# Shaping a nanobody against ferrous iron transport protein A

The target is ferrous iron transport protein A from Proteocatella, or possibly one domain of it. The site combines helical surfaces with exposed strands, and the binder is a 126-residue nanobody.

Target: MPLSMAATNNEVTVMDFRGNSSVTRRLNELGLVKGTRIKVIQGSRNGSMLIKVLNSKLVINLSTAHGVIVA

Starting nanobody: EVQLQASGGGLVQAGGSLRLSCAASGRTFGIVLTAWFRQAPGKEREFVTAIRWSDGSTSYTDSVKGRFTISRDNAKNTVYLEMNSLKPEDTAVYYCATTEIFDVRRTGREGQYDYWGQGTQVTVSS

All structures and binding effects here are computed predictions, not experimental measurements. Residues are numbered sequentially along each chain, without an antibody numbering scheme. Every substitution is in the binder, and each variant is compared with the template, the best design so far.

## CDR3 and the target's helical face

Problem: Is isoleucine 101 to valine, with glutamine 112 to glutamate, predicted to improve on the starting design?

Solution: Yes, an improvement, and this becomes the template. Val101 keeps isoleucine's contacts with target Leu30 and Ile60 and adds Leu27. Glu112 retains a backbone hydrogen bond to target Arg26 and adds a salt bridge. Either substitution could be responsible.

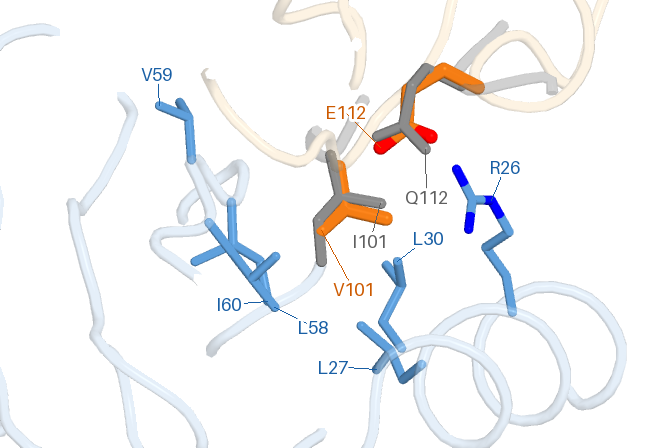
Isoleucine 101 to valine and glutamine 112 to glutamate near target Arg26, Leu27, Leu30 and Ile60, with old side chains gray, new ones orange and target residues blue. Dashes in these pictures mark polar contacts in a single prediction; the text goes by what most predictions agree on, which may be fewer bonds.

Problem: Judge aspartate 114 to lysine: does predicted binding drop?

Solution: Yes, sharply. Asp114 forms a salt bridge with target Arg26, whereas the lysine variant cannot be placed reliably. Setting one positive charge against another is the likely cause.

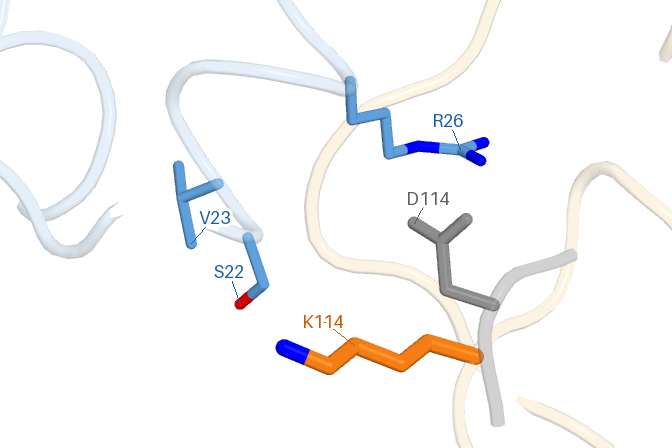
Aspartate 114 to lysine near target Val23 and Arg26.

Problem: Does valine 101 to tryptophan strengthen, weaken or preserve binding?

Solution: It weakens it greatly, by this estimate. Tryptophan keeps valine's hydrophobic partners and also reaches target Arg26 and Leu58, but binder Phe29 loses its backbone hydrogen bond to target Asn61. The large ring may be too bulky to sit comfortably here.

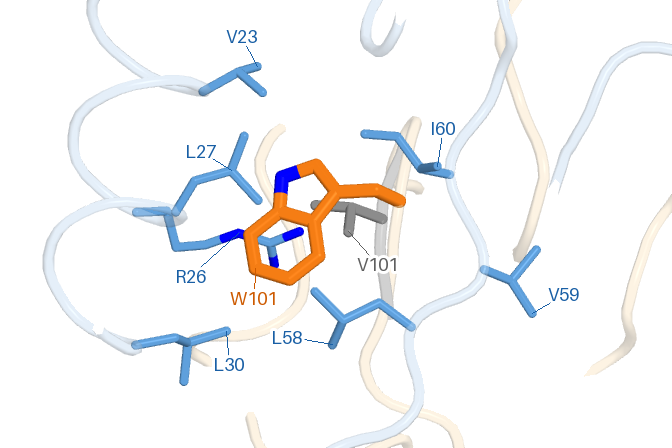
Valine 101 to tryptophan among target Arg26, Leu27, Leu30, Leu58 and Ile60.

Problem: Does valine 101 to threonine, with aspartate 114 to glutamine, hurt modelled binding?

Solution: Yes, badly, and no dependable pose emerges. Threonine brings a hydroxyl to a hydrophobic spot, while glutamine lacks the charge that pairs with target Arg26. Their effects cannot be separated.

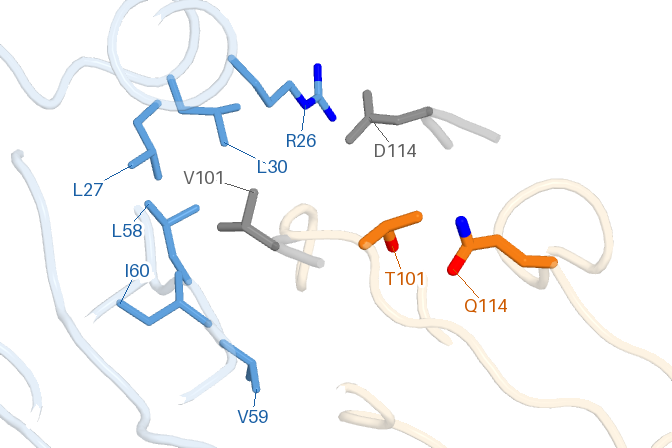
Valine 101 to threonine and aspartate 114 to glutamine near target Arg26, Leu27, Leu30 and Ile60.

## CDR3 beside the target's strand

Problem: Is arginine 105 to leucine predicted to improve on the template?

Solution: No, a large step backward. Arg105 hydrogen-bonds to the backbone of target Asn55. Leucine's side chain cannot donate such a bond, and it finds no lasting contact.

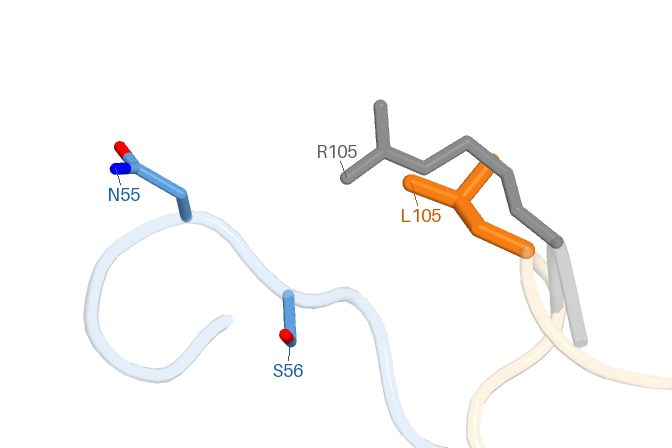
Arginine 105 to leucine near target Asn55 and Ser56.

Problem: Judge aspartate 103 to isoleucine: does computed binding drop?

Solution: Yes, steeply. Asp103 hydrogen-bonds to target Ser56 and rests against Leu58. Isoleucine keeps Leu58 and reaches Leu30, but the extra hydrophobic contact apparently cannot replace the hydrogen bond.

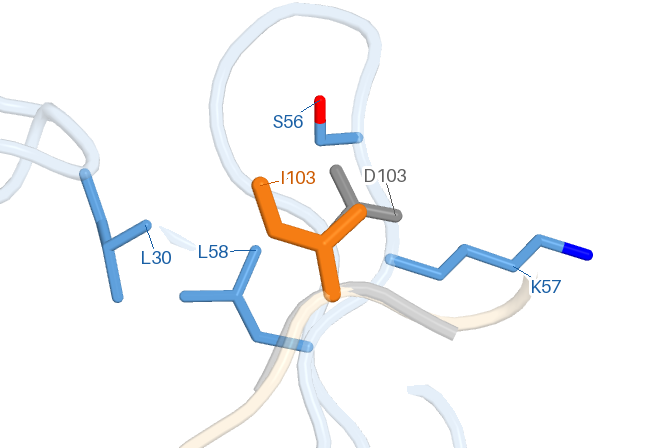
Aspartate 103 to isoleucine near target Leu30, Ser56 and Leu58.

Problem: What is your estimate for aspartate 103 to glycine: stronger, weaker or unchanged binding?

Solution: Much weaker, in the model. Glycine only grazes target Lys57 and Leu58. As with isoleucine, the bond to target Ser56 disappears, suggesting that this position needs a polar partner for that serine.

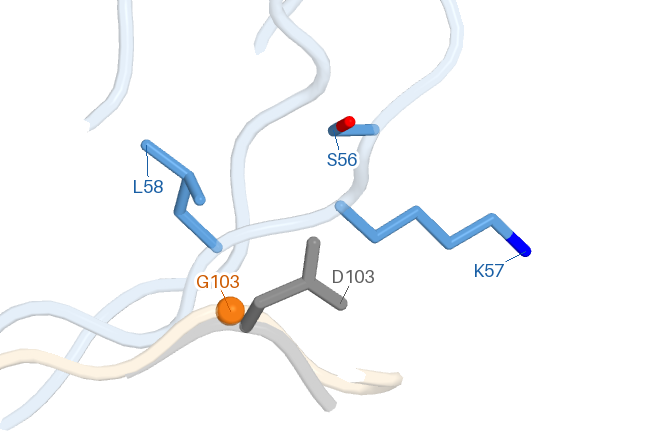
Aspartate 103 to glycine beside target Ser56, Lys57 and Leu58.

## Across CDR1 and CDR3

Problem: Does valine 32 to phenylalanine, with glycine 111 to asparagine, hurt predicted binding?

Solution: Yes, severely. Val32 lies against target Asn61, whereas phenylalanine meets Ser48 and Val59, and binder Phe29 loses its bond to Asn61. Position 111 only skims target Arg26 either way. The ring may displace CDR1, though losing glycine's flexibility could also matter.

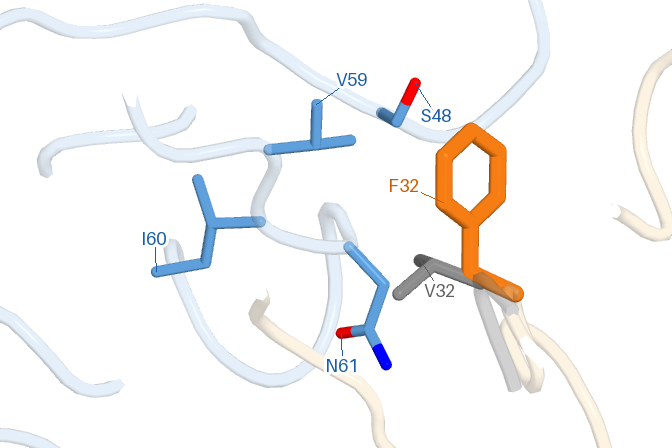
Valine 32 to phenylalanine near target Ser48, Val59 and Asn61.

Problem: Is glutamate 100 to methionine, with glutamate 112 to isoleucine, expected to be an improvement?

Solution: No, a major setback. Both positions keep their backbone bonds, but the hydrogen bond from 100 to target Thr64 and the salt bridge from 112 to target Arg26 vanish. Binder Phe29 also releases target Asn61. The lost polar contacts probably matter, in unknown proportions.

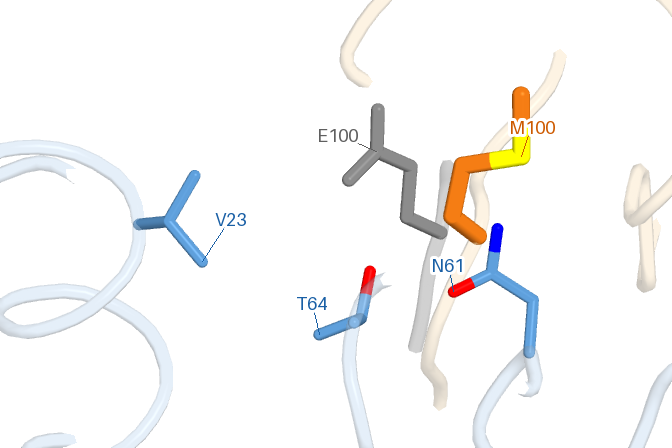
Glutamate 100 to methionine near target Asn61 and Thr64.

Problem: Judge valine 104 to alanine: does modelled binding drop?

Solution: Yes, a long way. Val104 leans on target Lys57 and pairs with it backbone to backbone, while alanine hardly reaches it. Valine's branched side chain favors an extended strand, which may hold that pairing in place.

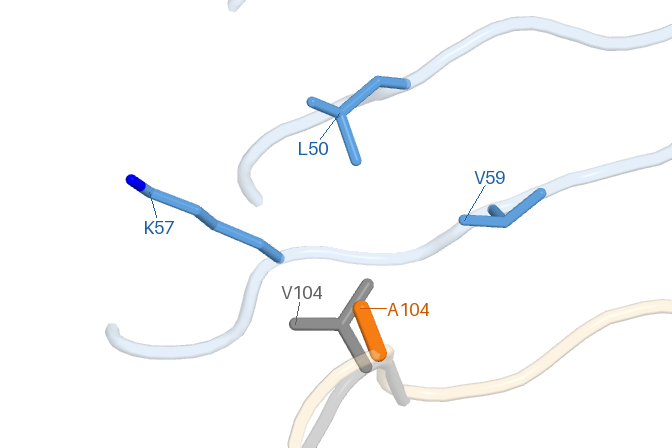
Valine 104 to alanine near target Leu50, Lys57 and Val59.

Problem: Does phenylalanine 102 to tyrosine strengthen, weaken or preserve binding?

Solution: It strengthens it, by this estimate, and Tyr102 joins the template. Both residues lie against target Val59 and hydrogen-bond with its backbone. The added hydroxyl makes no new target contact, so the contacts leave the gain unexplained.

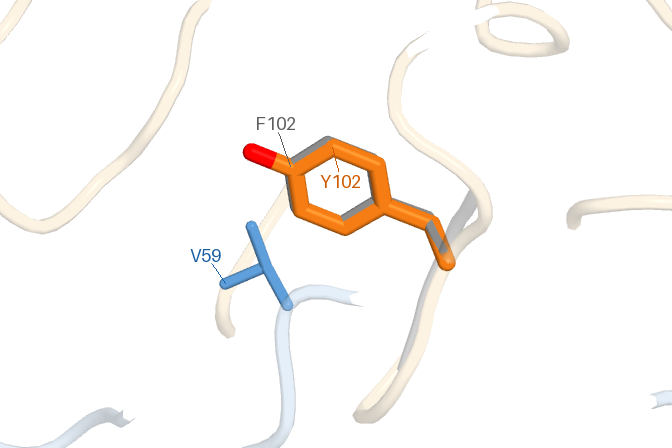
Phenylalanine 102 to tyrosine beside target Val59.

Problem: Does glutamate 100 to valine, with valine 101 to serine, hurt computed binding?

Solution: Yes, heavily, and the binder's placement becomes uncertain. Valine's side chain cannot hydrogen-bond to target Thr64, and serine is small and polar for the patch at target Leu27, Leu30 and Ile60. Either could account for the loss.

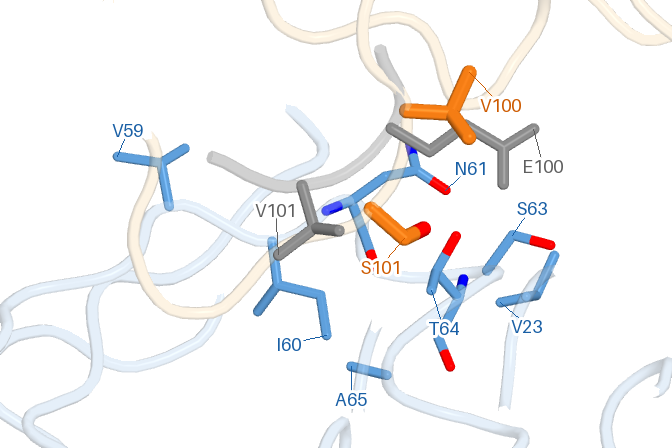
Glutamate 100 to valine and valine 101 to serine, laid onto the template's pose near target Ile60, Asn61 and Thr64.

Problem: Is glutamate 112 to aspartate predicted to improve on the template?

Solution: No, a step backward, though a less drastic one. Aspartate keeps the charge but loses both the salt bridge and the backbone bond to target Arg26. Being one carbon shorter, it probably lacks the reach for that salt bridge.

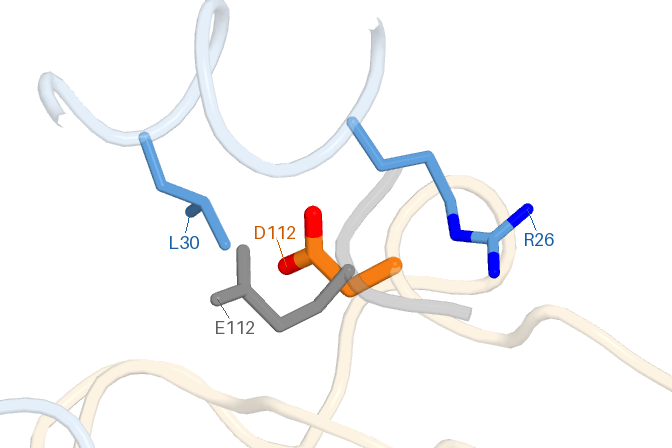
Glutamate 112 to aspartate near target Arg26 and Leu30.

## Around target Asn61 and Val59

Problem: Judge glycine 30 to alanine: does predicted binding drop?

Solution: No, it climbs, and Ala30 enters the template. Glycine brushes target Asn61, and alanine lightly touches Ser63 as well. Such faint contact explains little, but alanine may steady CDR1 by restricting its backbone.

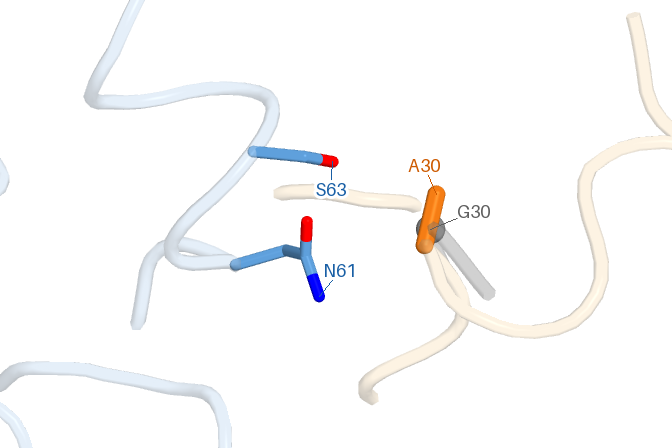
Glycine 30 to alanine near target Asn61 and Ser63.

Problem: What is your estimate for alanine 30 to aspartate, with serine 54 to isoleucine: stronger, weaker or unchanged binding?

Solution: Far weaker, as modelled. Asp30 gains hydrogen bonds to target Asn61 and Ser63, but binder Phe29 loses its hold on both, and binder Glu100 loses its bond to target Thr64. In CDR2, Ile54 touches the target only lightly, as serine does. The new bonds may displace better ones, although neither substitution is tested alone.

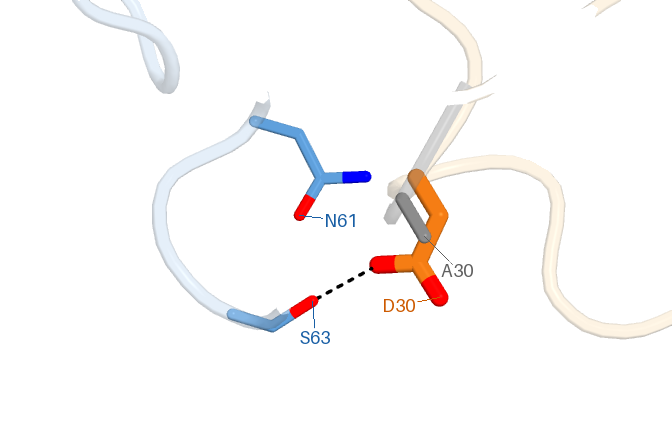
Alanine 30 to aspartate near target Asn61 and Ser63.

Problem: Does tyrosine 102 to glutamine hurt predicted binding?

Solution: Yes, greatly. Glutamine still touches and pairs with target Val59, yet binder Glu100 loses its bonds to target Asn61 and Thr64, and binder Asp103 loses target Ser56. The ring may help position its neighbors.

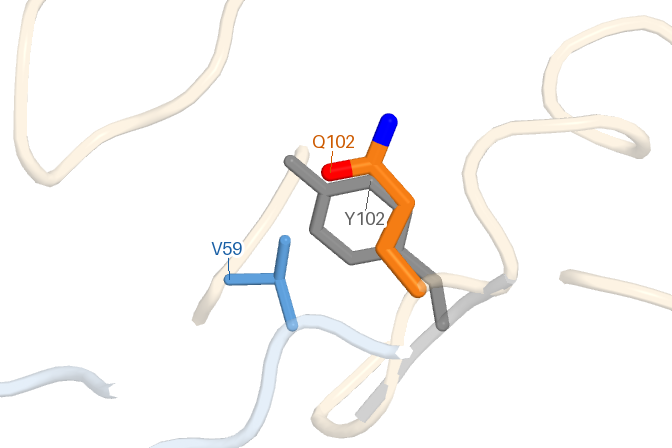
Tyrosine 102 to glutamine beside target Val59.

Problem: Is tyrosine 102 to glycine expected to be an improvement?

Solution: No, a big step backward. The backbone pairing with target Val59 survives, but the side-chain contact goes. Binder Leu33 and Val104 now meet Val59, apparently without compensating. Together with glutamine, this suggests a preference for an aromatic ring.

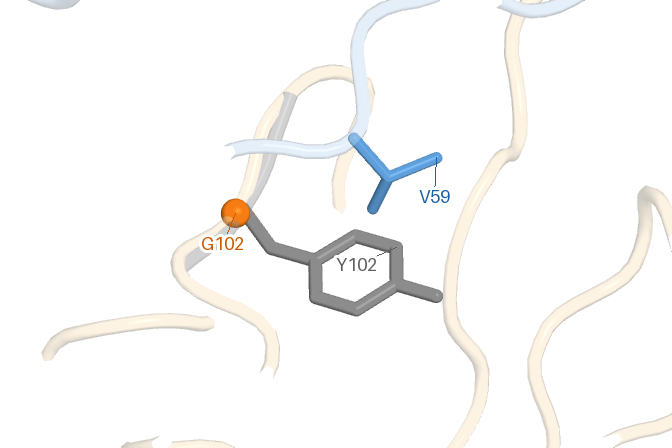
Tyrosine 102 to glycine beside target Val59.

## The whole interface

The best design carries Ala30, Val101, Tyr102 and Glu112. It is predicted to bind far better than the starting nanobody, with a confidently modelled interface.

Final nanobody: EVQLQASGGGLVQAGGSLRLSCAASGRTFAIVLTAWFRQAPGKEREFVTAIRWSDGSTSYTDSVKGRFTISRDNAKNTVYLEMNSLKPEDTAVYYCATTEVYDVRRTGREGEYDYWGQGTQVTVSS

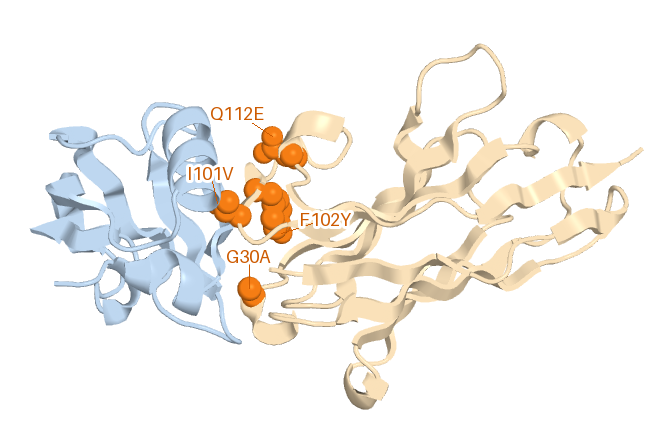
The final complex, with the target pale blue, the binder pale orange and side chains that differ from the start as orange spheres.

The predictions favor a CDR3 that lies along the target's strand, with binder positions 100, 102 and 104 pairing backbone to backbone with target Asn61, Val59 and Lys57. On that stretch they favor glutamate at 100 for target Thr64, a compact hydrophobe at 101 for target Leu27, Leu30 and Ile60, an aromatic at 102, aspartate at 103 for target Ser56, and valine at 104. Arginine at 105 is preferred over leucine, although its bond to target Asn55 is not evident in the final model.

Target Arg26 is best met by acidic side chains, glutamate at binder position 112 and aspartate at 114. In CDR1, the favored arrangement has alanine at 30, with Phe29 and Val32 against target Asn61.

The models argue against great bulk at 101, positive charge at 114, losing the ring at 102, and shortening the side chains at 103, 104 or 112. Extra contacts are no guarantee of better predicted binding, especially when existing hydrogen bonds are lost.